Nanobody binding at a helical surface of a Lactobacillales DUF1507 protein

The site on this DUF1507 domain-containing protein from Lactobacillales posed a problem of mixed chemistry. Its helices presented aliphatic and aromatic side chains among lysines and carboxylates, so a binder had to cover nonpolar surface while leaving nearby charges paired or in water. All structures and outcomes here were computed, with no affinity measurements behind them.

Target sequence: MNDSKTVGVLKKNADNIYQLILRQKEHLCLAQCPAFEEVIDTQLFGLSKQLDFAVQIGKIDEDKSHEILNHLEKALNEVYQESHEIIKKEKLNETTKTTD

Starting nanobody (VHH): QVQLQESGGGLVAAGGSLRLSCAASGNTLRIGYMGWYRQAPGKERELVASIFSDGTTKYADSVKGRFTISRDNAKNTVYLAMASLKPEDTAVYYCAAPYSWLEALFNPNDLDGGYWGQGTQVTVSS

Structure prediction before any mutation:
Amino acid sequence: MNDSKTVGVLKKNADNIYQLILRQKEHLCLAQCPAFEEVIDTQLFGLSKQLDFAVQIGKIDEDKSHEILNHLEKALNEVYQESHEIIKKEKLNETTKTTD
Amino acid sequence: QVQLQESGGGLVAAGGSLRLSCAASGNTLRIGYMGWYRQAPGKERELVASIFSDGTTKYADSVKGRFTISRDNAKNTVYLAMASLKPEDTAVYYCAAPYSWLEALFNPNDLDGGYWGQGTQVTVSS
């Protein structure tokens, strides 16, 4: 197995999770999307195990593995923060025609 | 997709300061890395400073302690504060973002493609 294949798979898997997170920003699940949280948490856990393996076999260093996961975690936290702000704003407005 | 626009360059005396700005527009949600690069006449382009979305910053040895990269997520803008400027800092400065932030993690000194600004000239006189 060459380094470009292993790193390529890790990049693809990490980017897939990042794209899933970005799609939630666009749709902004209200803070009541527990299925999304479970899917993302499961995907992040799986990636962390793939990264742990790649570190153990010398294909990626530990600092790089940490950076990948940190970036994904921050992106996810931004989605959570935006969802909280939207819900807060909707409660304050008490507007108007929206049905749940 | 993403457009990058540098500003803030100009002529400055040695020992002076400048602040460069790189404004990003378009589908900016994908930007997880921004790098400042420079190219002096007759030289290869080099990485000067970089910032990831997690706040991690890195600097070339030649500018460490003099340059500071920072990010304003609300404005989708990255800054390069340059202090104690020297004539050897004279170059065209470019900001760049890779197609995927993962490319910057693995190949930070030579982004293979990506989004690049037009560049802004910085000239430091003796």

Numbering is sequential along each chain and follows no antibody scheme. In the starting model, the binder's CDR3 laid W101, L102, L105 and F106 against the helices, while its E103 formed a salt bridge with target K11. From CDR2, F52 and D54 met target H71, and K58 paired with target E67. In CDR1, R30 hydrogen-bonded to target Q19. Every substitution was in the binder, and each mutant was compared with the parent sequence, meaning the best design at that point.

1. With F52→I + F106→T in place, the binder was predicted to underperform the parent sequence. F52 had rested on target H71, and F106 had lain among target V7, K11, I60, K64 and I68. The mutant could not be placed reliably on the target. Both substitutions removed a ring, and threonine brought a hydroxyl to a largely nonpolar contact, so either could have been responsible.

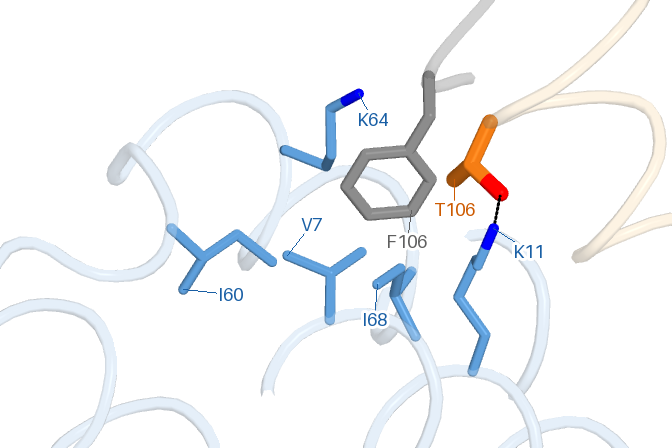
F106→T beside target V7, K11, I60, K64 and I68, with the old side chain in gray, the new one in orange and target residues in blue. Each close-up shows one of several predicted models, with close polar atoms joined by dashes; some don't hold up in repeat predictions, and the text doesn't count them.

2. Next came F52→W + L105→Y, which worsened modelled binding. Binder L105 had touched target I68 and made a backbone hydrogen bond to target K64. No dependable complex emerged. Two larger side chains may have crowded the same helix, though their effects could not be separated.

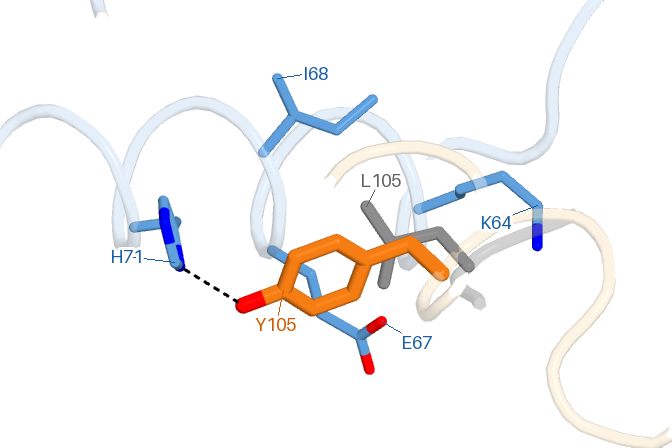
L105→Y with target K64, E67, I68 and H71.

3. For F52→L alone, the direction of predicted binding was downward. The phenyl ring had lain against target H71, and with leucine the binding geometry became uncertain. This single substitution suggested that a flat aromatic ring suited the histidine better than a branched aliphatic group did.

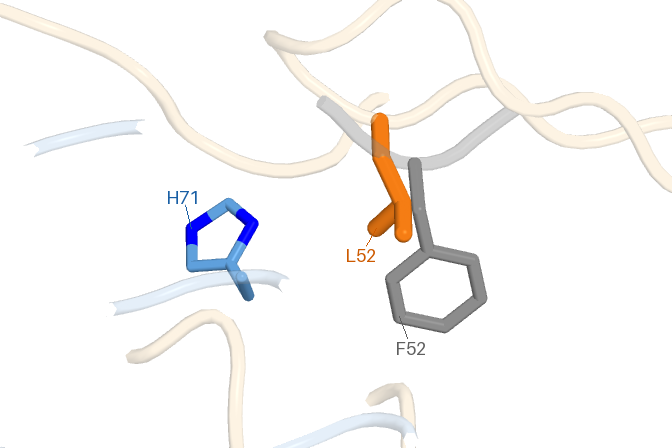
F52→L next to target H71.

4. The T56→I mutant was computed to be beneficial. Threonine at this CDR2 position had made no consistent contact, whereas isoleucine reached target H71 and K74. Exchanging a hydroxyl for more hydrocarbon probably helped cover the histidine ring and the nonpolar stem of the lysine. Binder R30 and E103 also gained packing against target Q19 and K11, respectively. This mutant became the parent sequence.

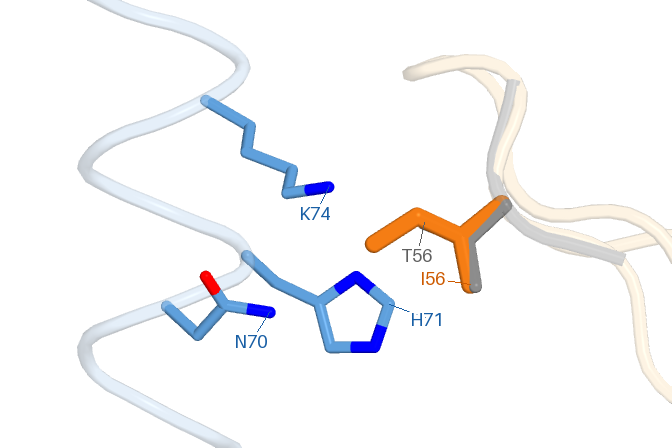
T56→I near target N70, H71 and K74, with the old binder laid onto the new pose.

5. Carrying F52→W + F106→V, the binder fell far short of the parent sequence in the prediction. No trustworthy pose remained to show what became of the contacts with target H71 and the patch around target V7 and I60. Valine may have been too short to span that patch, or tryptophan too bulky beside the histidine, or both.

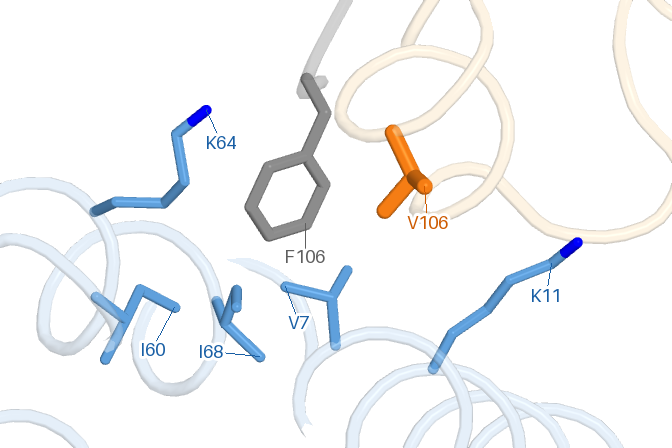
F106→V with target V7, K11, I60, K64 and I68.

6. The pair D54→W + W101→L greatly worsened expected binding. In the parent sequence, binder D54 hydrogen-bonded to target H71, while binder W101 hydrogen-bonded to target D15 and lay against target Y18, H71 and L72. The mutant's placement was unresolved. Leucine lacked both the breadth and the NH donor of an indole, and position 54 lost its carboxylate, so there were plausible costs in both loops.

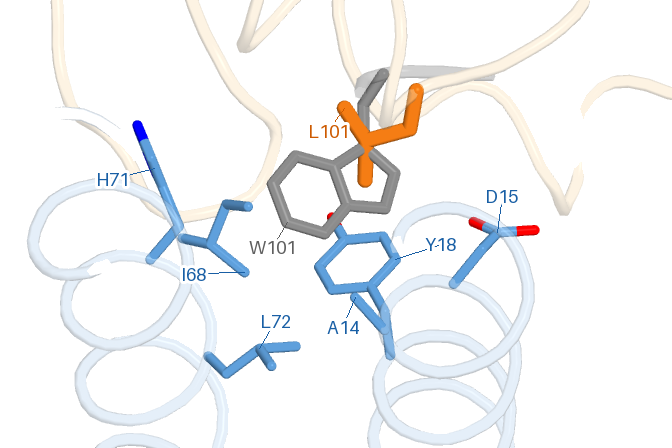
W101→L near target D15, Y18, H71 and L72, with the mutant laid onto the earlier design's pose.

7. For L105→I, predicted binding moved downward. Leucine had contacted target E67, I68 and H71, with its backbone bonded to target K64; isoleucine kept only E67 and I68. Binder D54 lost its hydrogen bond to target H71, and binder I56 and E103 lost packing on target H71 and K11, respectively. Branching closer to the backbone may have shifted how this particular binder sat on the helices.

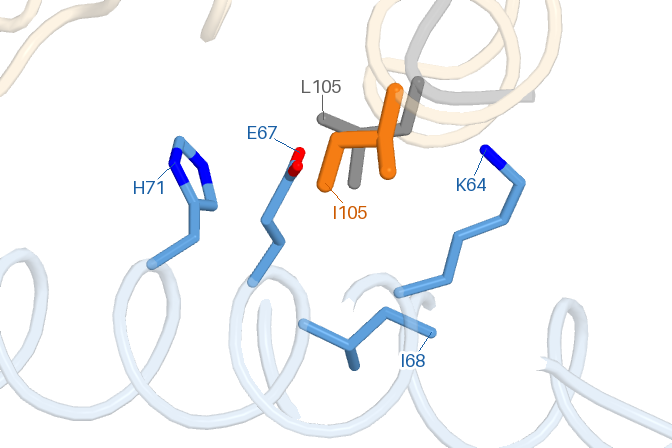
L105→I beside target K64, E67, I68 and H71.

8. The computed verdict on G32→W was strongly detrimental. This CDR1 glycine had only grazed target Y18, and with tryptophan the model settled on no clear arrangement. The indole was probably more than the space near the tyrosine could accept.

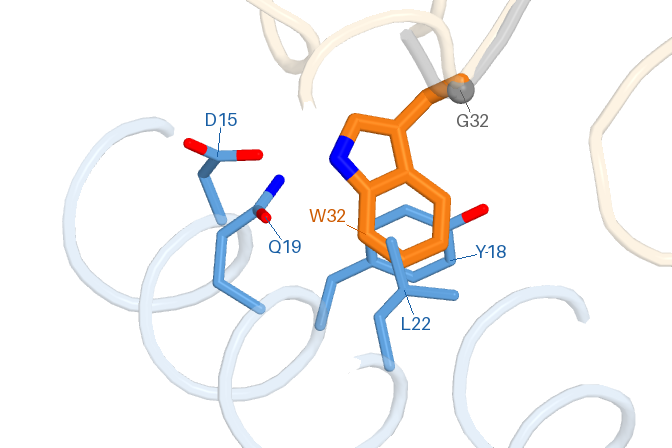
G32→W near target D15, Y18, Q19 and L22, with the mutant laid onto the earlier design's pose.

9. With R30→M + F52→L in place, the binder was predicted to underperform the parent sequence by a wide margin. Binder R30 had leaned on target Q19 and binder F52 on target H71, and the mutant yielded no credible complex. F52→L had already been unfavorable alone, so the cost of losing the arginine's charge and hydrogen-bond donors, if any, remained unknown.

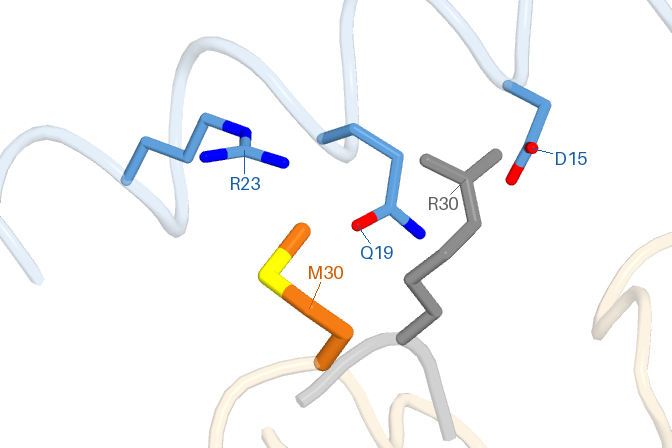
R30→M with target D15, Q19 and R23.

10. Then came G32→Q + L105→I, which greatly improved modelled binding. Glutamine settled against target Y18, and isoleucine contacted target K64, E67 and I68, although binder R30 and E103 lost their packing on target Q19 and K11. This sequence differed from mutant 7 only at position 32, so glutamine helped when I105 was present. Its slim, flexible side chain may have fitted where tryptophan's could not. Both substitutions passed into the parent sequence.

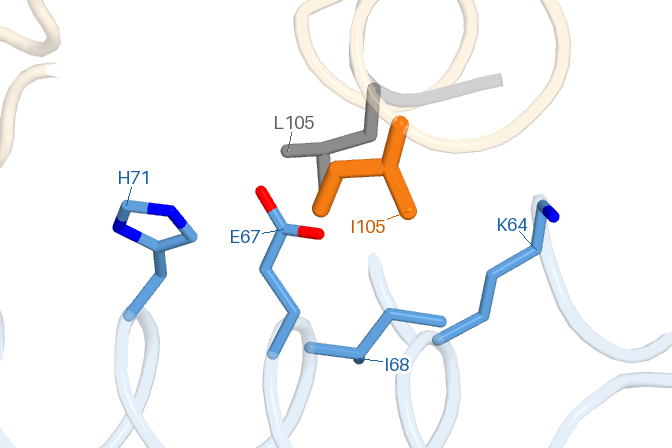
L105→I among target K64, E67, I68 and H71.

11. For Q32→K + I56→T, expected binding went down. Lysine touched target Y18 and H71, while threonine stayed against target H71 and replaced packing on target K74 with a hydrogen bond. Binder W101 lost contact with target A14. The decline agreed with the earlier preference for isoleucine at 56, though the added charge at 32 might also have contributed. New contacts did not in themselves make a better design.

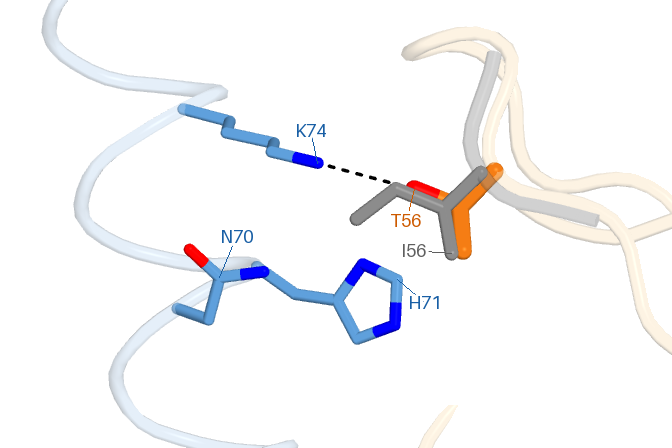
I56→T beside target N70, H71 and K74.

12. The I105→L + F106→V mutant was predicted to be severely detrimental. These CDR3 neighbors had together covered target V7, K11, I60, K64, E67 and I68, and their replacements could not be located with any certainty. Shrinking F106 had again accompanied a decline, but again alongside another substitution that could have explained it.

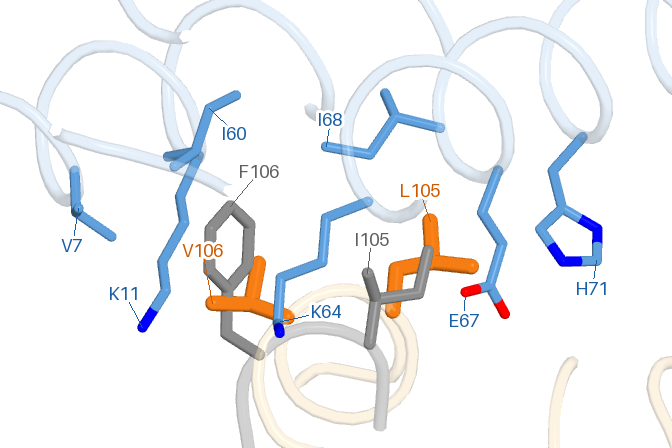
I105→L + F106→V near target V7, K11, I60, K64, E67 and I68, with the mutant laid onto the earlier design's pose.

13. With only I105→L in place, the modelled binder performed far below the parent sequence. Leucine recovered the backbone hydrogen bond to target K64 and the contact with target H71, but gave up packing on K64, and binder W101 lost target A14. Leucine had been preferred alongside binder G32, yet isoleucine was strongly preferred alongside Q32. The two positions appeared to be coupled, perhaps through the way CDR1 and CDR3 jointly seated the binder.

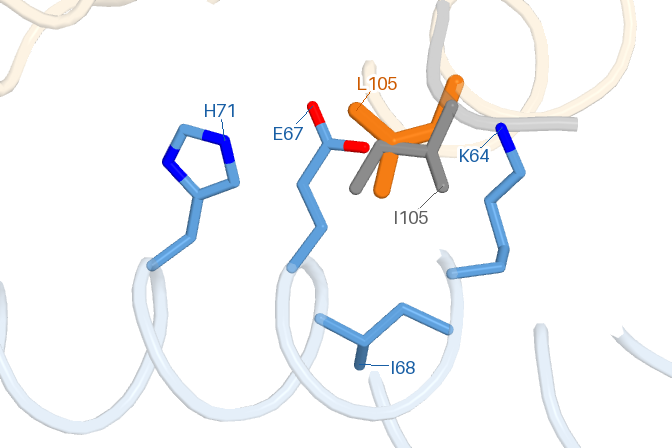
I105→L with target K64, E67, I68 and H71.

14. The pair L29→S + P98→L improved predicted binding. Neither position, in CDR1 and CDR3 respectively, had a stable target contact before or after, so direct contacts did not explain the gain. Elsewhere, binder K58 and E103 gained packing on target E67 and K11, while binder Q32 lost its packing on target Y18. A change in loop shape or flexibility was one possible cause. Both substitutions were carried forward in the parent sequence.

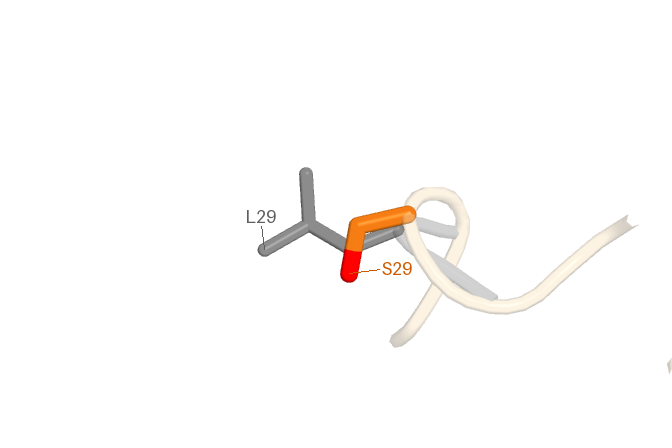
L29→S, with the old binder laid onto the new pose and no target residue close enough to be drawn.

15. For F52→L in this background, the direction of computed binding was steeply downward. Leucine still reached target H71, but binder W101 lost its hydrogen bond to target D15. Merely touching the histidine seemed insufficient, and the phenyl ring may also have helped hold the interface in a geometry that suited W101.

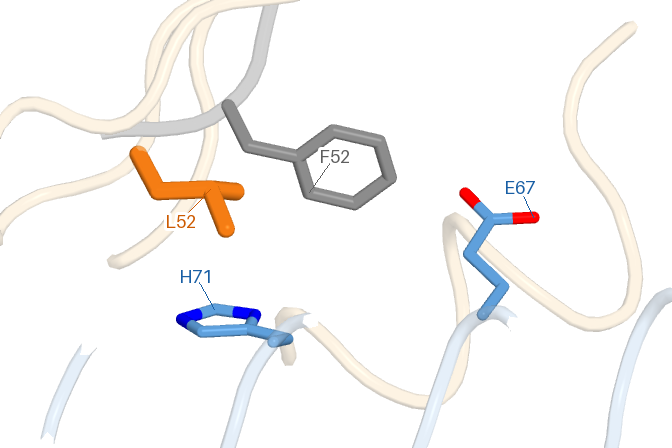
F52→L beside target E67 and H71.

16. The predicted verdict on F52→L + I105→L was highly detrimental. Binder L52 only brushed target Y18 and H71, although L105 retained target K64, E67 and I68. Binder W101 again lost its bond to target D15, binder K58 lost packing on target E67, and binder E103 came near the like charge of target D3. Each substitution had been unfavorable alone in a binder carrying Q32, and combining them offered no rescue.

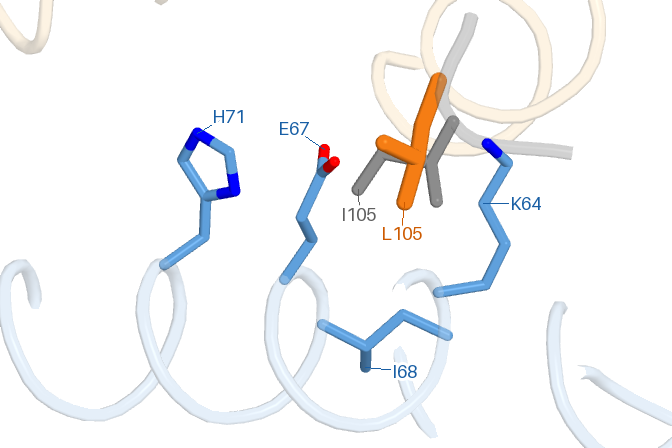
I105→L near target K64, E67, I68 and H71.

The best design was mutant 14, which carried L29→S + G32→Q + T56→I + P98→L + L105→I. It was predicted to bind far better than the starting nanobody, and its interface was modelled with confidence.

Final sequence: QVQLQESGGGLVAAGGSLRLSCAASGNTSRIQYMGWYRQAPGKERELVASIFSDGITKYADSVKGRFTISRDNAKNTVYLAMASLKPEDTAVYYCAALYSWLEAIFNPNDLDGGYWGQGTQVTVSS

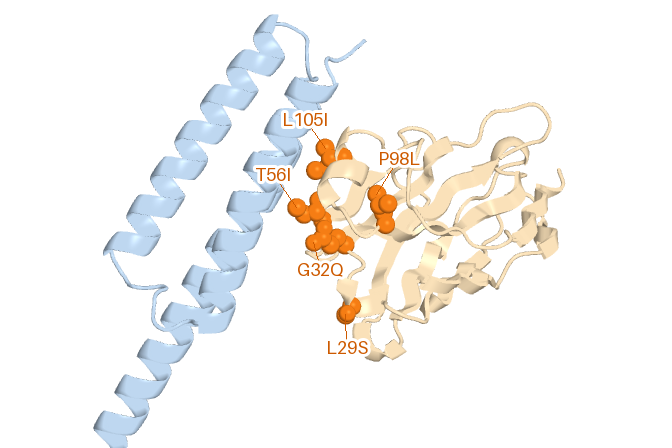
The whole final complex, with the target in pale blue, the binder in pale orange and side chains that differ from the start as orange spheres.

The predictions favored a binder that spread hydrophobic CDR3 side chains across the helices. Binder W101 covered target Y18, I68, H71 and L72 while hydrogen-bonding to D15. Binder L102 met target K11, A14, D15 and I68, and binder F106 spanned the patch around target V7 and I60. Salt bridges from binder K58 to target E67 and from binder E103 to target K11 paired nearby charges, and binder D54 hydrogen-bonded to target H71. Support for these roles was mainly structural, since K58, L102 and E103 were never varied, and D54, W101 and F106 were changed only in double mutants, all unfavorable.

The clearest predicted preferences in the binder were for phenylalanine at 52 and isoleucine at 56, both against target H71, and for glutamine at 32 together with isoleucine at 105. S29 and L98 were favored as a pair, apparently indirectly. The predictions argued against leucine at 52, tryptophan at 32, and combinations that shrank the aromatic residues at 101 or 106. They also cautioned against choosing position 105 in isolation, because the preferred side chain there reversed with the residue at 32.